Designing a minibinder for a DUF2867 domain-containing protein

How can a small protein hold on to a mostly helical surface where oily and aromatic side chains lie among lysines and arginines? Covering the oily parts frees water, but burying a charge without a partner is costly. That is the problem posed by this site on a DUF2867 domain-containing protein from Hyphomicrobiales.

Target sequence: MAYSTTLPKDSLLQAYVADKDHLDVFCASLDDRPDLLTCDIRALADRVLKADVPWVEKLMGLRDAIAKPFGLKTAADMTGGTEQRDVSELEVGDRIGFFKIYAISENEIILGENDWHQDFRISILRVSDADGAKVYAATCCRRHNLAGHAYLALIMPFHKRIVMTFLDRAVSPL

The starting binder has 66 residues, with two helices joined by a loop: QERLEALLREAKRMGKAMEERLENDDFDEDDPEGVEELIQAFAVFTRLFEQILEAMMEEEEEEEEQ

Computed backbone of the complex, before any changes:
């Protein structure tokens, strides 16, 4: 079950976070999914971020209906051009689902998007240590203006619920 | 300007209240009524965001006319 925690200090996301930026961090155990410990980090991120959750799809539809008239990027704007490639072949600049890849390491991938009201970055980070195996999903938002602050204030609770749901589904036992 | 400030205060209040509600783990994906309540709450939030954007555009137009 996913839970709220702090960003590991070795995370690549540390370089993007500033004092005034929003940061939330969630974590789930990988103990029931040892296959996810050894898969490509891009495959892990794909599994977490592409969870098929019908109520999330409805929320995205509502958000996009408002976003488009005001020039905010929609889900279609962010997913356009995604080809059927093995996700392990994707590079920085390519997309996993809605999100552009900004950095890749063996155990961490940074994804995100820039928009006129805010920039956001998501870390999918895999850790295995004495406390067990875990996957982290962390989100940092850098607000550019008043619209970005308003957007974050209104959307953040739903975003947190979505991320927790995505993690729980991703780590569910076979 | 007063309208925009009021809308922003409301957005902060509503966001915080919803965060507290969702942290109590009352949400059940398998409960259709609970899911519908979540979707309706989100629709209200996106409508408020639309009003904030409209108010911001109105202030920009007023400043340009001066």

All structures and binding outcomes here are computed, not measured. Each mutant is built on the running best and compared with it, beginning with the starting binder.

Q: Binder M18, in the first helix, rests against target P157 and F158. Does M18I improve predicted binding?

A: No, predicted binding falls sharply, and the mutant cannot be placed reliably on the target. Isoleucine branches near the backbone and may fit less easily than flexible methionine in this version of the binder.

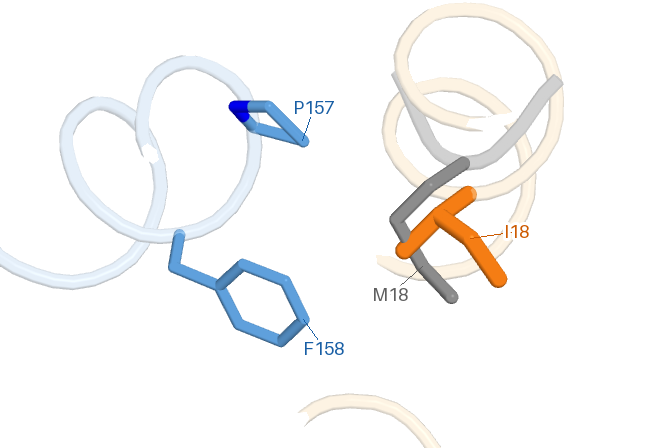
M18I beside target P157 and F158, with the old side chain gray, the new one orange and target residues blue. These views use one predicted model apiece and draw its polar contacts as dashes; the description keeps to bonds found in a majority of the models.

Q: In the second helix, binder I39 touches target K58 and L59, and binder L48 touches target L154. Do I39D and L48F together make a better binder?

A: No, a far worse one is predicted, with no dependable bound structure. Aspartate sacrifices oily surface and phenylalanine adds bulk; either could be responsible.

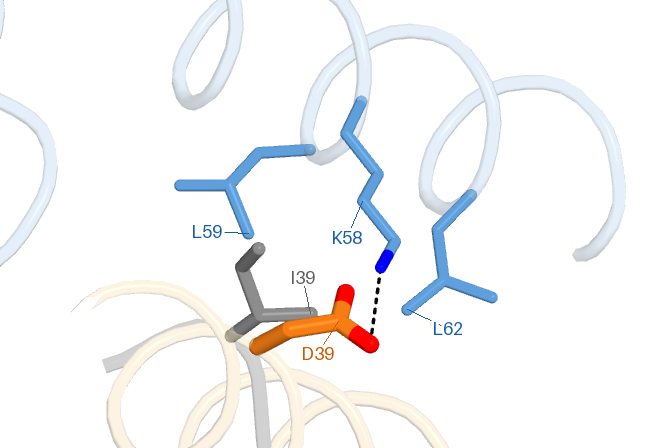
I39D with target K58, L59 and L62.

Q: Binder G15 grazes target A153 and P157, while binder L48 meets target L154. Is the G15N, L48Q mutant expected to keep, gain or lose binding?

A: It is likely to lose a great deal, and its position becomes uncertain. Both changes put polar amides beside nonpolar surface, where they may lack hydrogen-bond partners.

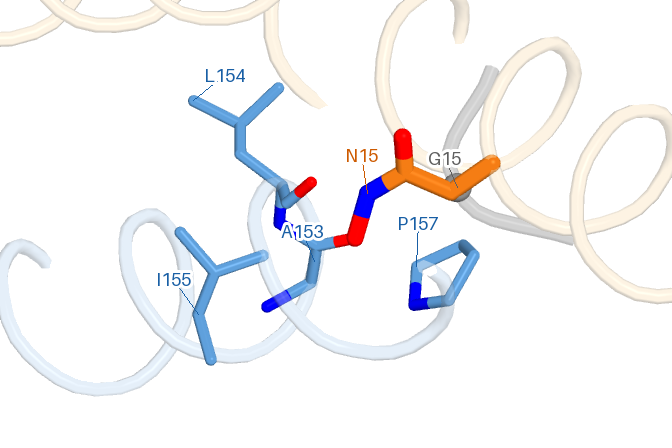
G15N with target A153, L154, I155 and P157.

Q: Binder F27, in the loop, lies against target W55 and R161. How does F27D affect the bound state?

A: The modelled bound state is greatly destabilised, and no reliable arrangement emerges. Aspartate could pair with arginine, but that apparently cannot replace a ring covering the tryptophan and the arginine's side.

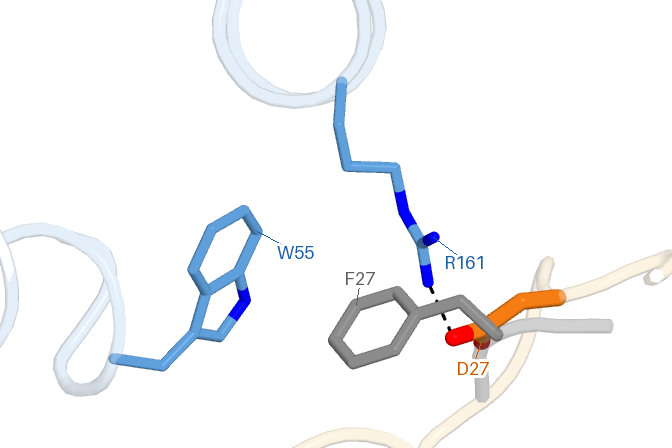
F27D with target W55 and R161.

Q: Binder I39 contacts target K58 and L59, and binder M56 contacts target L146 and A147. Does binding improve with I39M and M56R?

A: No, predicted binding drops steeply, leaving the placement unresolved. Arginine brings charge to an oily patch and methionine reshapes the contact at 39, but their effects cannot be separated.

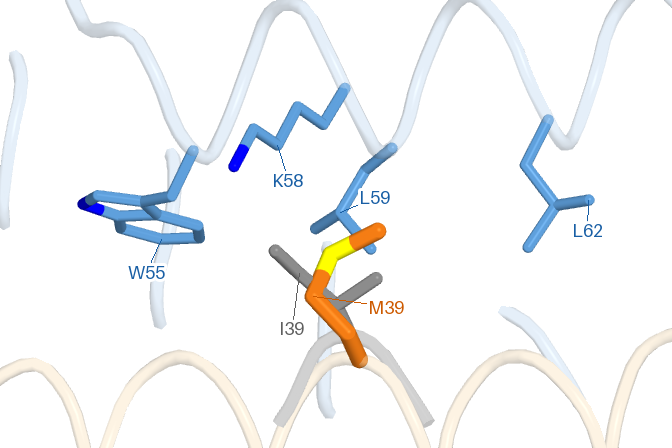
I39M with target W55, K58, L59 and L62.

Q: Binder L38 sits against target W55 and F158, next to binder I39 on target K58 and L59. Do L38M and I39E make a better binder?

A: No, the prediction is much worse and gives no trustworthy complex. Every mutant altering I39 has fared badly, suggesting that its branched, oily shape matters, though each carries a second change.

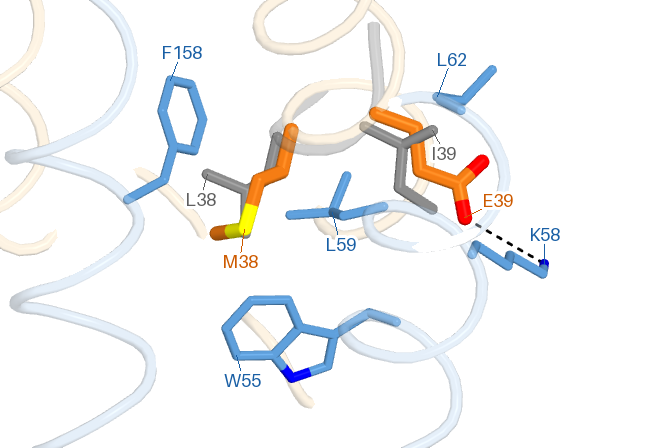
I39E and L38M with target W55, K58, L59, L62 and F158.

Q: Binder V44, in the second helix, has no lasting contact with the target. Should V44A keep, gain or lose binding?

A: It is likely to lose binding. Alanine makes no lasting contact either, yet binder I39 loses target L59 and binder E54 loses target F70. Local contacts do not explain this; valine may help support the binder's own shape.

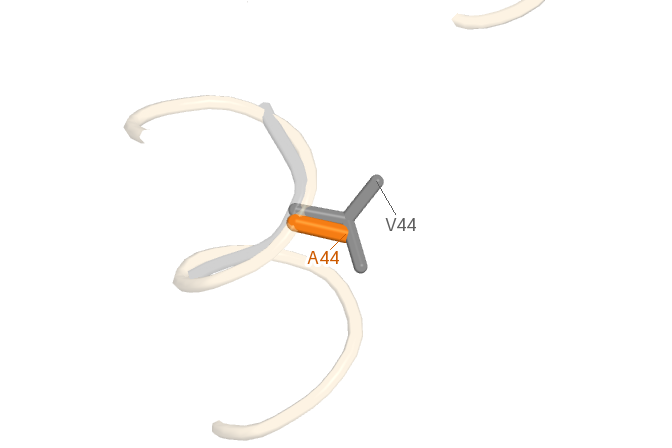
V44A, with no target residue near enough to be drawn.

Q: Binder F42 nestles among target L59, L62, R63, I155 and F158, while binder M56 meets target L146 and A147. What do F42Y and M56L do to the bound state?

A: They are predicted to destabilise it, and the binding geometry becomes uncertain. Tyrosine's hydroxyl may crowd the pocket, or leucine may lack methionine's reach.

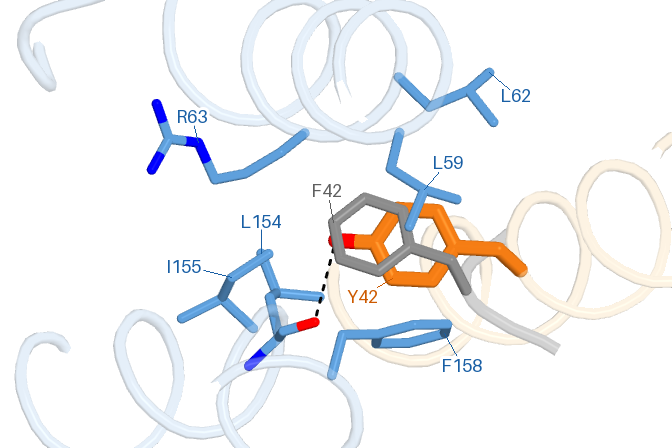
F42Y with target L59, L62, R63, L154, I155 and F158.

Q: Binder E19 touches target P157 and forms a salt bridge with target K160; binder D25, in the loop, brushes target R161. Do E19A and D25N strengthen binding?

A: No, computed binding is far weaker, with no convincing placement. Both remove negative charge near basic target residues, plausibly costing electrostatic attraction.

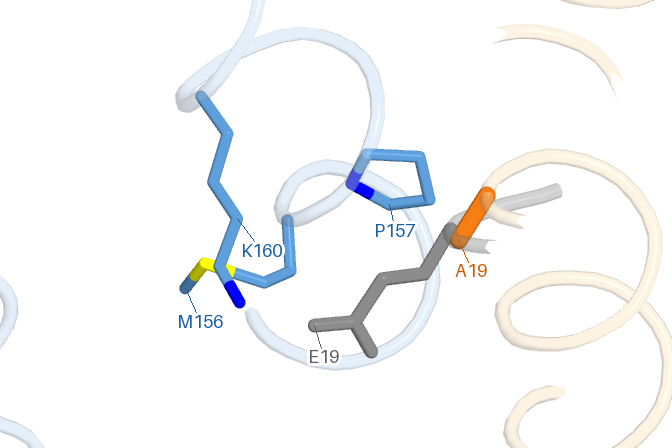
E19A with target M156, P157 and K160.

Q: Binder L53 leans on target F70. Does L53A make a better binder?

A: No, a much worse one is expected, and its bound position is unclear. Alanine is probably too short to cover the ring. The starting binder remains the running best.

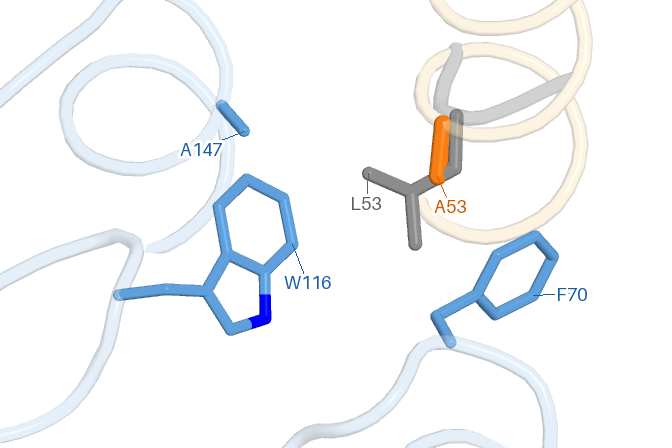
L53A with target F70, W116 and A147.

Q: Binder F45 touches target L154 and F158, and binder M57 touches target F70. Is the F45S, M57R mutant expected to keep, gain or lose binding?

A: It is likely to gain binding, and becomes the running best. S45 retains only L154, while R57 keeps F70 and hydrogen-bonds to the backbone of target P69. Binder M14, L22 and T46 gain target L154, F158 and I66 respectively, although binder F49 loses L154. Removing the ring may let the helices settle closer, and arginine may anchor the edge; neither change is tested alone.

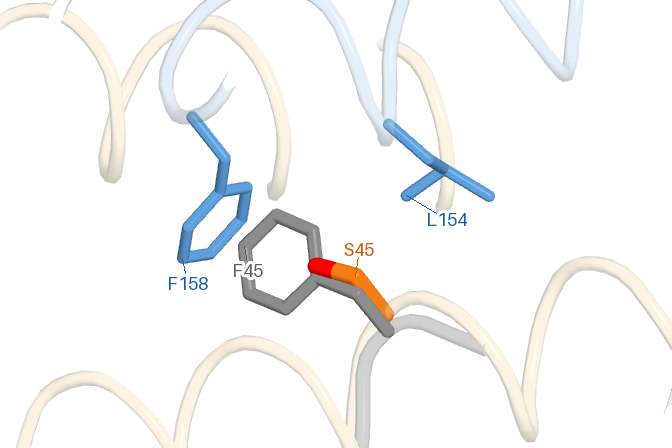
F45S with target L154 and F158.

Q: Binder M18 still touches target P157 and F158, and binder T46 now meets target I66. How do M18I and T46M affect the bound state?

A: Its predicted stability is about the same, so neither change is kept. I18 holds the same partners, and M46 reaches target R63, I66 and I155. Binder E29 gains a salt bridge to target R161, but binder F27 loses W55 and R161, and binder L22 loses F158. The earlier cost of M18I evidently depends on context: M46 may offset it, or the inherited changes may accommodate it.

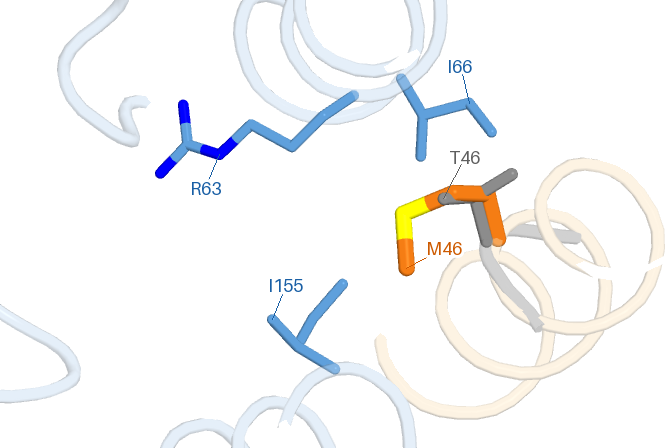
T46M with target R63, I66 and I155.

Q: Binder M14 contacts target L154, and binder T46 contacts target I66. Do M14L and T46M improve binding?

A: Yes, predicted binding rises, and both enter the running best. L14 keeps L154, M46 spans target R63 and I66, and binder L22 and L38 gain target R161. Methionine's reach plausibly fills space that threonine leaves open, though leucine may share the credit.

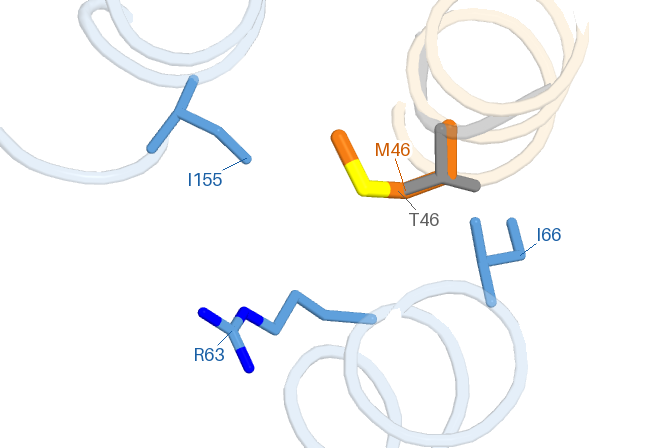
T46M with target R63, I66 and I155.

Q: Binder F42 is surrounded by target L59, L62, R63, I155 and F158. Does F42H make a better binder?

A: No, it is predicted to be little different and is not kept. H42 retains L59, L62 and F158, and binder M46 picks up L62, while binder L22 and L38 lose target R161. A smaller, more polar ring seems tolerable here, perhaps because M46 covers neighbouring surface.

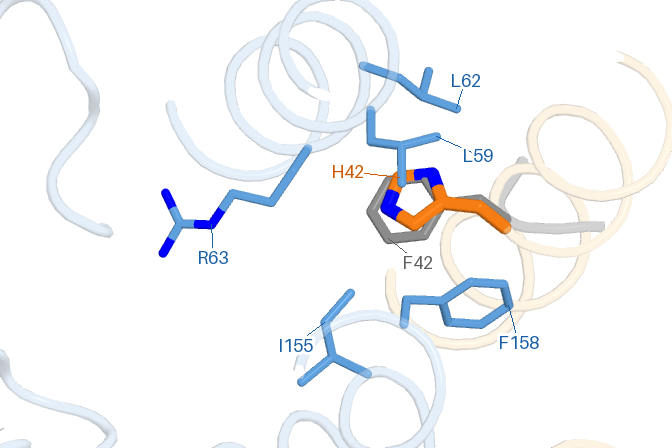
F42H with target L59, L62, R63, I155 and F158.

Q: Binder I52, in the second helix, touches target A150. Should I52F keep, gain or lose binding?

A: It is likely to gain binding, and joins the running best. F52 covers target L146 and A147 as well as A150. Binder L8 shifts from L146 to target H149 and A150, binder A11 gains A150, and binder L38 loses target R161. The target's small alanines probably leave room for a broad ring.

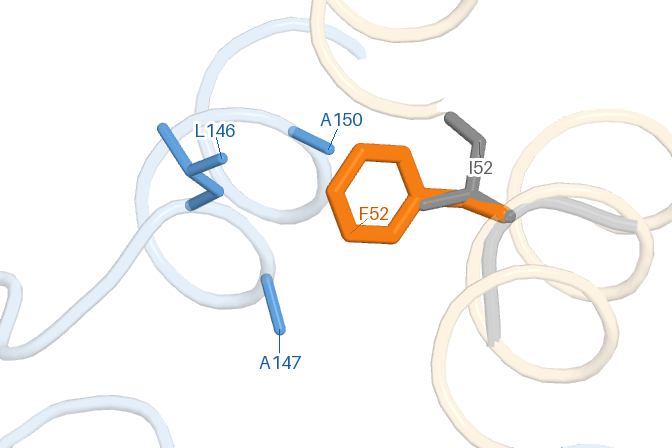
I52F with target L146, A147 and A150.

Q: In the first helix, binder E5 has no persistent target contact, and binder A11 meets target A150 and L154. What do E5L and A11S do to the bound state?

A: The modelled bound state is essentially unaltered, so both are dropped. L5 reaches target L146, and S11 keeps alanine's partners. The added contact may be too peripheral to matter, or serine's polarity may cancel it.

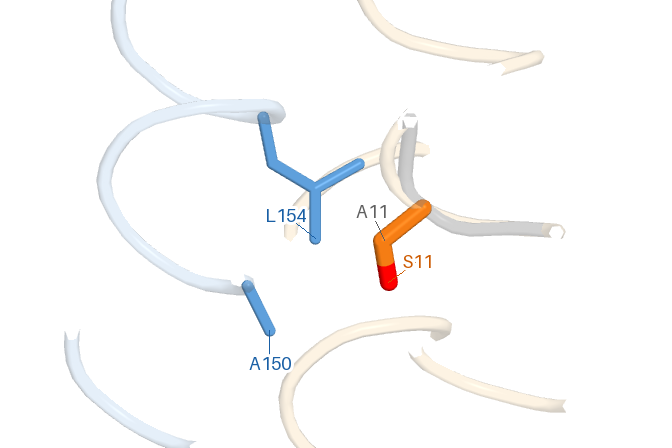
A11S with target A150 and L154.

The best design overall carries M14L, F45S, T46M, I52F and M57R. Its interface is modelled with confidence, and it is predicted to bind far better than the starting binder.

Final sequence: QERLEALLREAKRLGKAMEERLENDDFDEDDPEGVEELIQAFAVSMRLFEQFLEAMREEEEEEEEQ

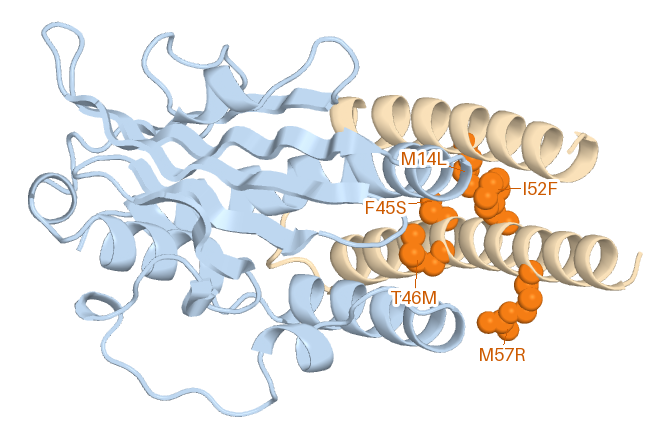
The final complex, with the target pale blue, the binder pale orange and side chains that differ from the start as orange spheres.

The predictions favor a broad oily face with charged partners at its edges. Binder M18, L38 and F42 gather around target F158, with I39 against target L59, and L14, L48 and F49 cover target L154. Position 42 suits phenylalanine and tolerates histidine. Single changes support an aromatic ring at 27 against target W55 and R161, a larger ring at 52 over target L146, A147 and A150, and leucine rather than alanine at 53 against target F70.

With evidence only from paired changes, the predictions also favor small serine at 45, long methionine at 46 by target R63 and I66, leucine at 14, and arginine at 57 near the backbone of target P69. Acidic binder E19, D25 and E29 pair with target K160, R161 and R169 in the final model and appear worth keeping. The predictions argue against stripping those charges, putting acids at 27 or 39, placing amides at 15 and 48 together, or trimming V44 merely because it lies off the interface.